# Binding a bacterial carboxypeptidase regulatory-like domain-containing protein

Target sequence: MPSQPPASLVVDGPLPDQLAMGLVVIRYRAENLRIVPVYGPAALDVSPRIGHIHVTVDDAPWHWADGSGDPLIIQGLPPGPHKVLVQLADPTHKVIDSKTVDLVITTQGGHH

Starting minibinder sequence: SNDVTILRVEVIRIRKGPDGNPERDVYLVIVTFRDPDGRILTIIFIIRGPARRWRVTVDEDDGRPFLTVTPLQ

Folding the sequences together gives this model.
């Protein structure tokens, strides 16, 4: 078969009502790639191709994976500006595309 | 240090699938952790059945702490 079209990531701005309460809710999707929680080199053979996202907050030295396809939900960010980096990755965690969401927290959300 | 510490994991079923089919159940998996700077953050995963148990782990990816949620068999 010919090569597939390139995979890409689409990330929306945070939902404003939730953001006003200190809750970050970010919708995303991939084009030409299915978001699923399946990992490892054998998963590279799946067609149509699959992957997941990696999320980094404020250039932190840690990050997490999400293969659900459902919105990102983050609680507990302190008031002030924040940056959420969302990266589309193949099942071996190699980055295919990335987008950054800038946001401002105006109300300290509760922990829990 | 670069350590991430899991403080709490909560699992809440928010939707029971139609016809009692557990494959269509929807759960929130709520992970509260302390990052290397001492901040306490909560990440909420929306996860669909059929798994009823999950493992939250902190692994390493390219030298960075890497939090994942994986279904248990």
């Amino acid at each position: 078969m010919p090569s597939q079209p390139p995979a890409s990531l689409v990330v929306d701005g945070p939902l404003p009502d939730q953001l006003a309460m200190g809750l970050v809710v970010i919708r995303y999707r991939a084009e030409n790639l299915r978001i699923v929680p399946v990992y490892g080199p054998a998963a590279l053979d799946v067609s149509p191709r699959i992957g997941h996202i990696h999320v980094t907050v404020d250039d932190a030295p840690w990050h997490w994976a999400d293969g659900s396809g459902d919105p990102l939900i983050i609680q507990g960010l302190p008031p002030g500006p924040h940056k959420v980096l969302v990266q589309l990755a193949d099942p071996t965690h190699k980055v295919i595309d990335s987008k950054t969401v800038d946001l401002v927290i105006t109300t300290q959300g509760g922990h829990h | 240090s670069n350590d991430v510490t899991i403080l709490r994991v909560e699992v809440i079923r928010i939707r029971k699938g139609p016809d009692g089919n557990p494959e269509r159940d929807v759960y929130l998996v709520i992970v509260t952790f302390r990052d290397p700077d001492g901040r306490i953050l909560t990440i909420i995963f929306i996860i669909r059945g059929p798994a009823r148990r999950w493992r939250v782990t902190v692994d390493e990816d390219d030298g960075r702490p890497f939090l994942t949620v994986t279904p248990l068999q």

All structures and binding effects here come from computation rather than measurement.

## Target Trp62 to Trp64 and the binder's periphery

What happens when the starting binder, our first reference, receives Arg8→Leu and Asp61→Ser? Predicted binding is about the same, so neither substitution is kept. Position 8, on strand 1, has no stable target contact in either form. On strand 4, Asp61 rests against target His63, whereas serine only grazes target His93, suggesting that the aspartate's contact is dispensable.

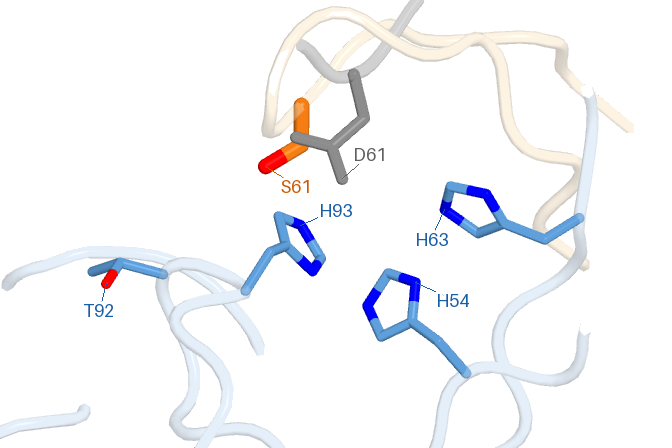
Asp61→Ser, with the old side chain gray, the new one orange, and target His54, His63, Thr92 and His93 blue. Throughout, dashed lines are the polar contacts of just the one model drawn; a bond that most other predictions lack is treated as absent in the text.

How does Phe33→Asp fare on binder strand 2? It is predicted to weaken binding greatly and is dropped. Phenylalanine lies against target Trp62, while the variant cannot be placed reliably. A likely cause is the cost of putting a water-seeking charge where a nonpolar ring met the tryptophan.

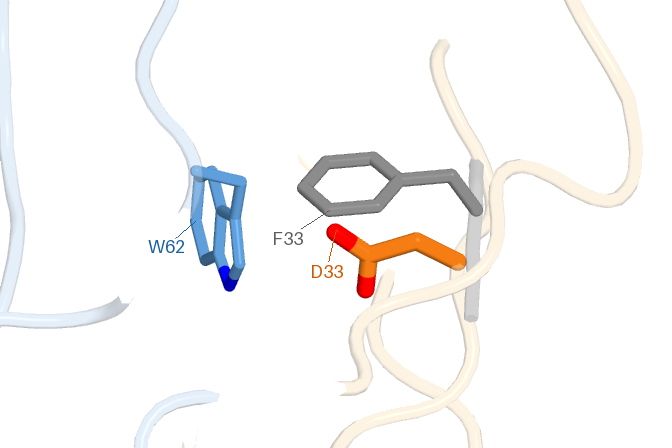
Phe33→Asp, overlaid on the earlier design's pose beside target Trp62.

What does Ile43→Met do on binder strand 3? A large loss of binding is predicted, and isoleucine stays. It contacts target Trp64, but methionine yields no dependable pose. Both are hydrophobic, so isoleucine's branched shape and preference for strands may be what matters.

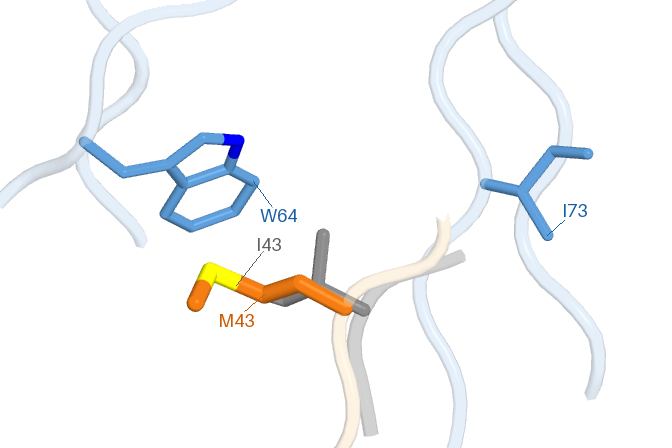
Ile43→Met near target Trp64 and Ile73.

Does Glu23→Asp, in a binder loop, make a difference? Predicted binding hardly moves, and the reference stands. The side chain shortens but keeps its charge, and neither version steadily touches the target.

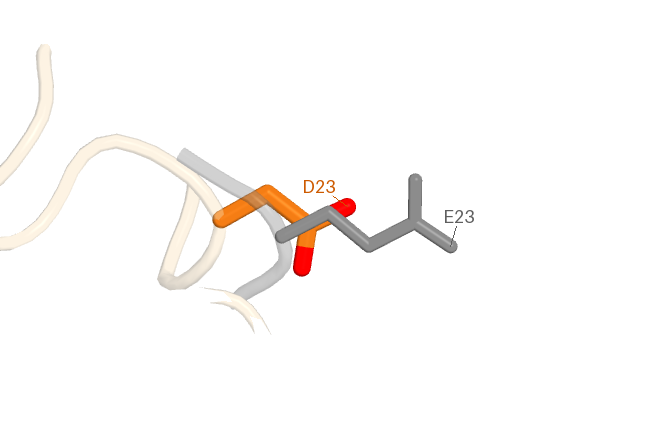
Glu23→Asp, with no target residue near enough to draw.

What follows from Phe33→Leu? This substitution is predicted to strengthen binding greatly, giving a new reference. Leucine preserves the contact with target Trp62, and binder Ile43 now reaches that ring too. A smaller side chain that remains nonpolar, unlike aspartate, may let its neighbors settle around the tryptophan.

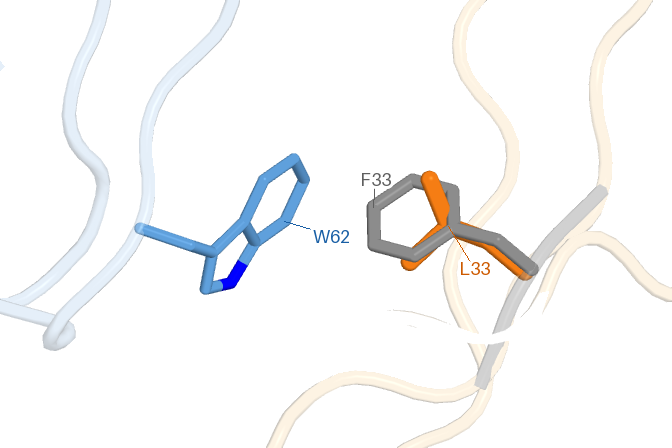
Phe33→Leu beside target Trp62.

With Leu33 in place, what is the effect of Asn2→Met? Modelled binding is essentially unchanged, so asparagine remains. This binder loop residue goes from brushing target Pro61 to resting against it, but the added nonpolar contact apparently contributes little.

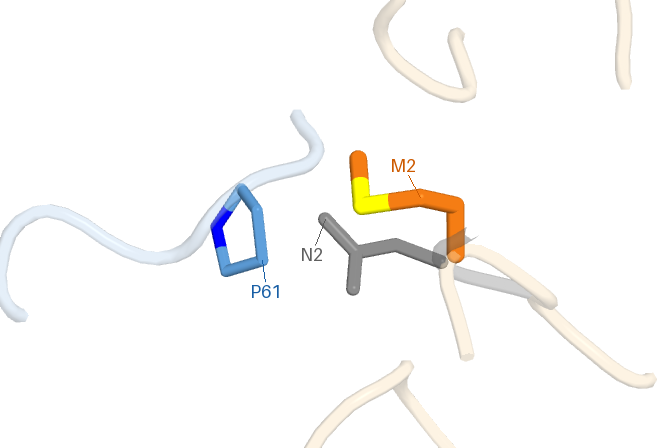
Asn2→Met beside target Pro61.

## The paired strands and their flanks

How do Asp35→Trp and Thr42→Trp fare together? They are predicted to weaken binding sharply and are discarded. Binder residue 35 leaves target Trp62 for Val57 and Ala60, while residue 42 keeps its backbone hydrogen bond to target Gln75 and also touches Gly76. Binder Pro36 loses target Pro61 and Trp62, and binder Arg39 loses its salt bridge to target Asp58. The added bulk may displace this binder loop, though neither substitution can be blamed alone.

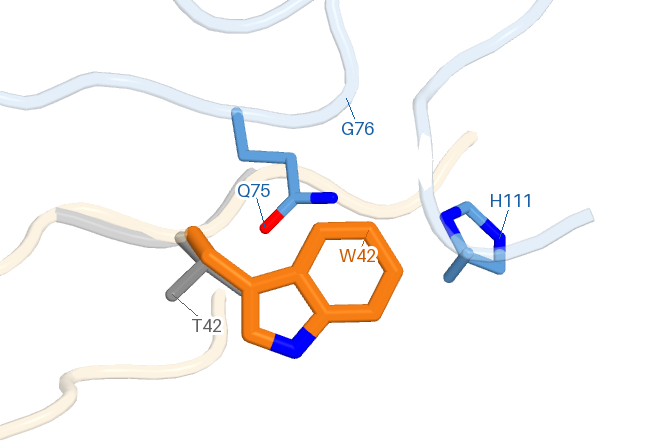
Thr42→Trp with target Gln75, Gly76 and His111.

What comes of pairing Phe45→Val on strand 3 with Phe66→Ile on strand 5? Predicted binding weakens, leaving the reference in place. Binder Phe45 meets target Trp64 and Asp66, but valine only skims Asp66, and binder Ile43 loses target Trp62. Isoleucine at 66 retains the ring's partners. The contacts point toward position 45, although this trial cannot separate the two.

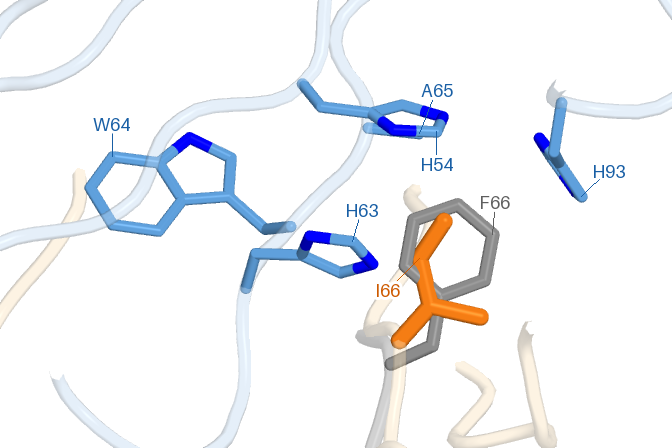
Phe66→Ile among target His54, His63, Trp64, Ala65 and His93.

How does the binder respond to Ile43→Trp? Binding is predicted to be much weaker, and the substitution is rejected. Isoleucine touches target Trp62 and Trp64, whereas the variant has no trustworthy placement. As with methionine, a longer, differently shaped side chain probably fits poorly here.

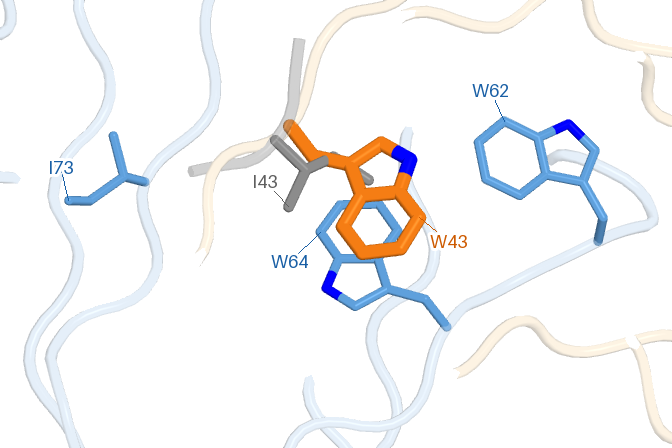
Ile43→Trp near target Trp62, Trp64 and Ile73.

What about Arg39→Gln with Phe45→Arg, both on strand 3? The pair is predicted to weaken binding and is set aside. Glutamine gives up the salt bridge to target Asp58. Arg45 forms one with target Asp66 but leaves target Trp64, as does binder Phe66. The new charge pair seems insufficient to repay these combined losses.

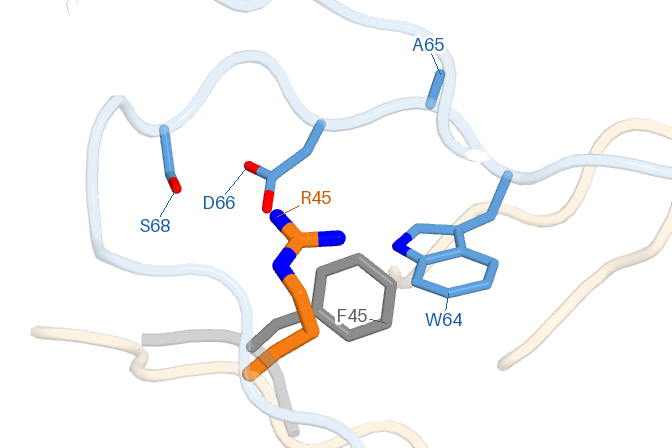
Phe45→Arg with target Trp64, Ala65, Asp66 and Ser68.

Where do Asp35→Ser and Leu67→Val lead? Computed binding weakens, so neither is retained. Serine still touches target Trp62. On binder strand 5, valine keeps the backbone hydrogen bonds to target His63 and Ala65 and the contact with Trp64, and adds Trp62. These contacts do not explain the decline.

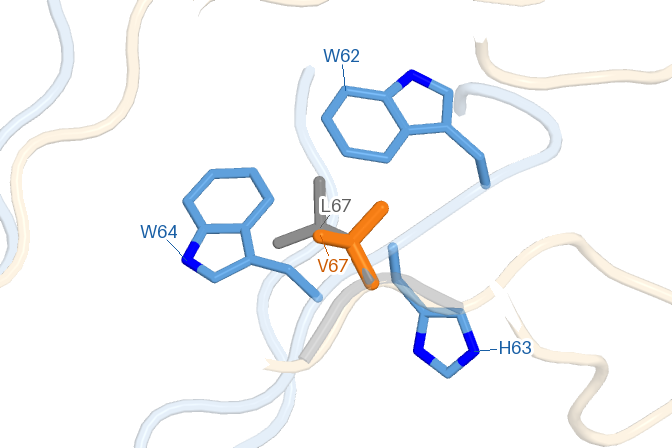
Leu67→Val beside target Trp62, His63 and Trp64.

What does Leu41→Asn do on binder strand 3? It is predicted to weaken binding severely, and leucine stays. Leucine spans target Trp62, Ile74 and Leu77, while asparagine reaches only Trp62. Binder Arg39 also loses its salt bridge. A polar amide appears ill suited to this hydrophobic patch.

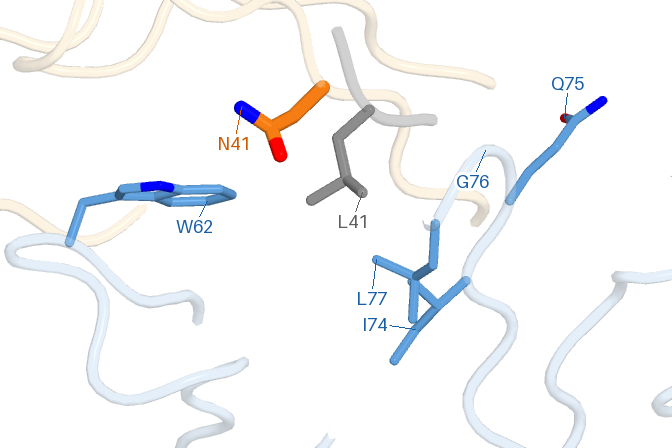
Leu41→Asn with target Trp62, Ile74, Gln75, Gly76 and Leu77.

Farther along that strand, how does Arg48→Leu fare? Predicted binding holds about level, and the reference is unchanged. The salt bridge to target Asp70 disappears, and leucine finds no lasting partner. Charge pairs often give little net benefit when water competes for them, which may apply here.

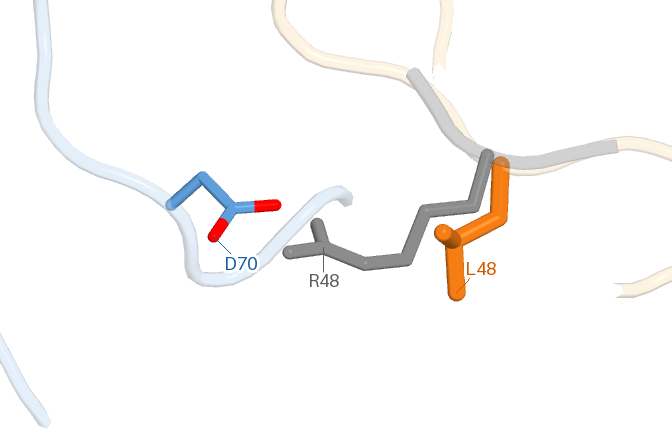
Arg48→Leu near target Asp70.

## Around target His54, Trp64 and His93

What is the effect of Phe66→Tyr? Weaker binding is predicted, so tyrosine is not adopted. Binder Phe66 nestles among target His54, His63, Trp64, Ala65 and His93. Tyrosine gains a hydrogen bond to His93 but loses Trp64, suggesting that accommodating the hydroxyl shifts the ring unfavorably.

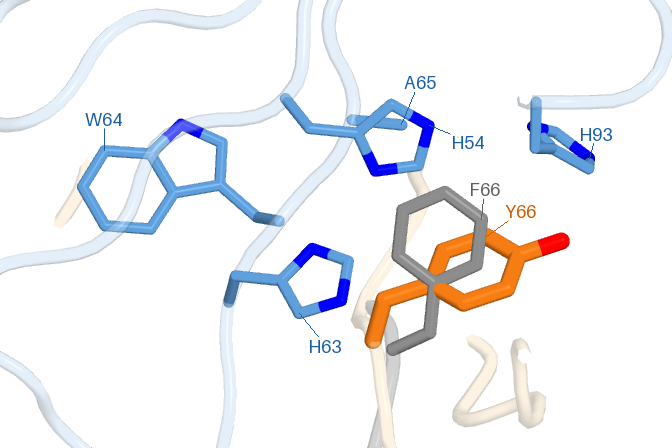
Phe66→Tyr among target His54, His63, Trp64, Ala65 and His93.

How does Phe45→Leu compare with the reference? It is predicted to weaken binding and is dropped. Leucine keeps target Asp66 but misses Trp64, while binder Leu41 and Ile43 lose target Leu77 and Trp62, respectively. Valine and arginine also missed Trp64, so the aromatic ring probably supports this whole cluster.

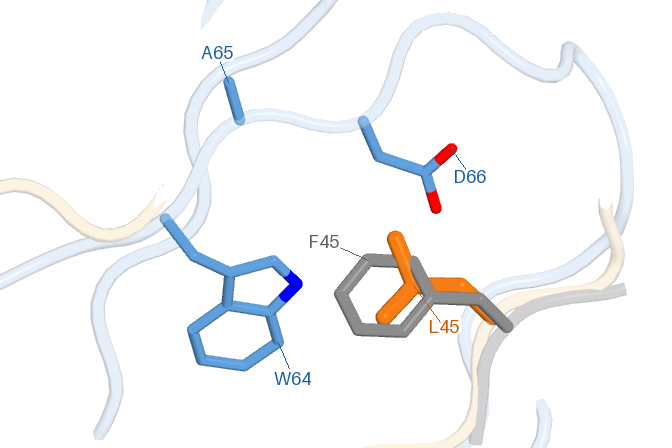
Phe45→Leu beside target Trp64, Ala65 and Asp66.

And the same exchange on strand 5, Phe66→Leu? This trial is predicted to strengthen binding and becomes the reference. Leucine touches the same target residues as phenylalanine, so contacts alone do not explain the gain. It may fit more comfortably than either aromatic ring. Isoleucine also kept those partners, but was tried only alongside Phe45→Val.

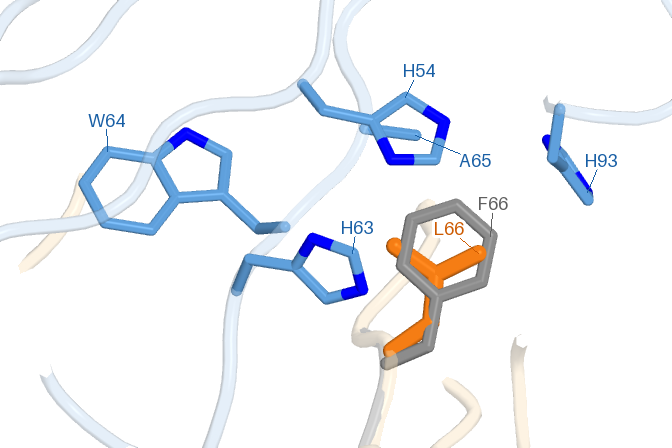
Phe66→Leu among target His54, His63, Trp64, Ala65 and His93.

## Binder strands 2 and 3

What results from Tyr27→Arg with Asp35→Gln, both on strand 2? Predicted binding strengthens, and both enter the reference. Position 27 makes no persistent target contact before or after. Gln35 keeps the contact with target Trp62 and adds a hydrogen bond to it. The longer, neutral amide plausibly suits that ring, but a contribution from Arg27 cannot be excluded.

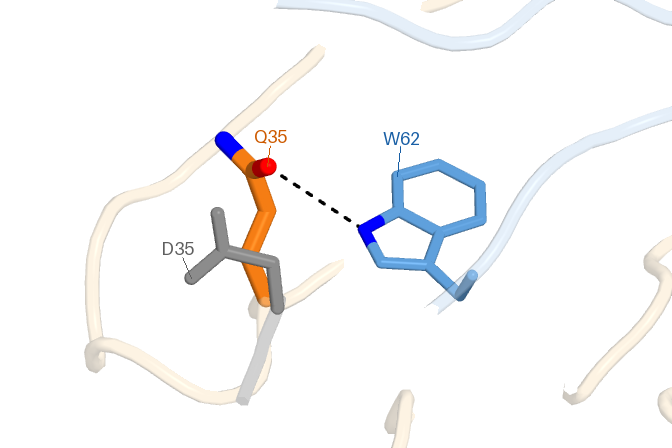
Asp35→Gln beside target Trp62.

What happens with Ile43→Lys? The prediction is far weaker binding, so isoleucine remains. Lysine keeps target Trp64 and forms a salt bridge with target Asp66, but leaves Trp62, and binder Phe45 loses its contact with that aspartate. Together with methionine and tryptophan, this suggests a site that favors a compact, branched hydrophobe.

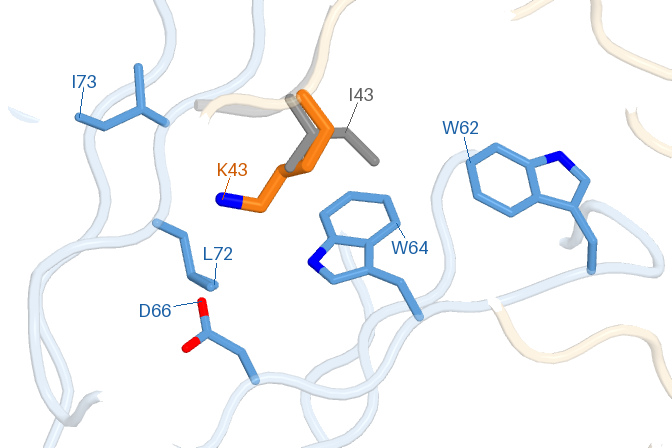
Ile43→Lys with target Trp62, Trp64, Asp66, Leu72 and Ile73.

How do Gln35→Tyr and Thr42→Ser fare? They are predicted to weaken binding greatly, and neither is kept. Tyrosine touches target Trp62 without the hydrogen bond, and binder Pro36 loses that ring. Serine holds the backbone bond to target Gln75 but loses threonine's packing against it. A bulky residue 35 may again disturb its neighbor, though the two effects are not separated.

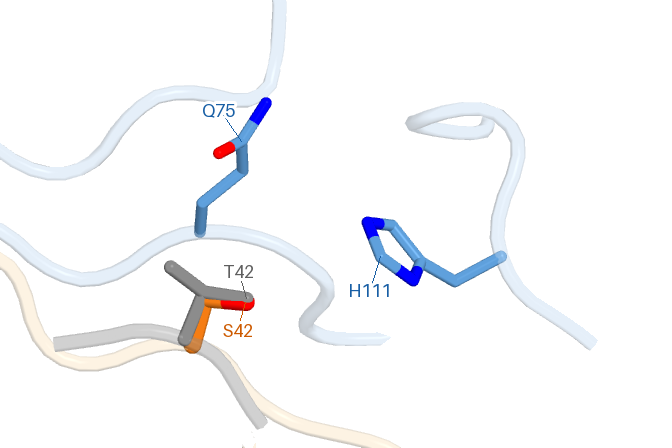
Thr42→Ser near target Gln75 and His111.

## The whole interface

The best design overall carries Tyr27→Arg, Phe33→Leu, Asp35→Gln and Phe66→Leu. It is predicted to bind far more strongly than the start, with a confidently modelled interface.

Final sequence: SNDVTILRVEVIRIRKGPDGNPERDVRLVIVTLRQPDGRILTIIFIIRGPARRWRVTVDEDDGRPLLTVTPLQ

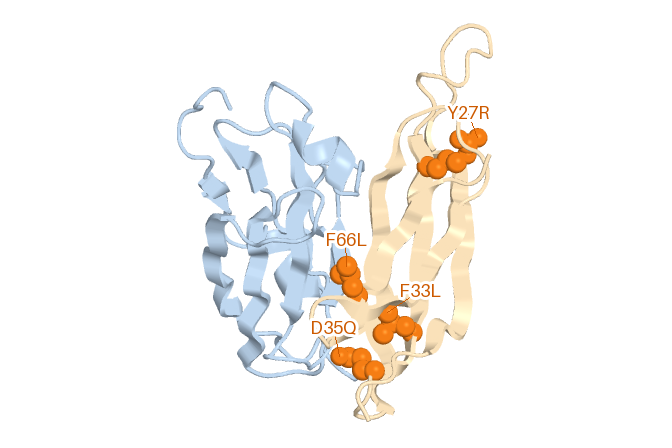
The final complex, with the target pale blue, the binder pale orange and side chains that differ from the start as orange spheres.

The predictions favor a binder that pairs its backbone with the target's strands: binder residues 42 and 44 with target Gln75 and Ile73, and binder residues 65 and 67 with target His63 and Ala65. Around target Trp62 and Trp64, they favor nonpolar side chains of particular shapes, namely leucine at binder positions 33, 41 and 66, isoleucine at 43 and phenylalanine at 45. A hydrogen-bonding glutamine at 35 also looks useful, though it was never tried alone.

They argue against polar or charged replacements at binder positions 33, 41 and 43, longer side chains at 43, smaller ones at 45, tyrosine at 66 and possibly large rings at 35. They give no support to trading a close fit against the target's tryptophans for an extra salt bridge or hydrogen bond.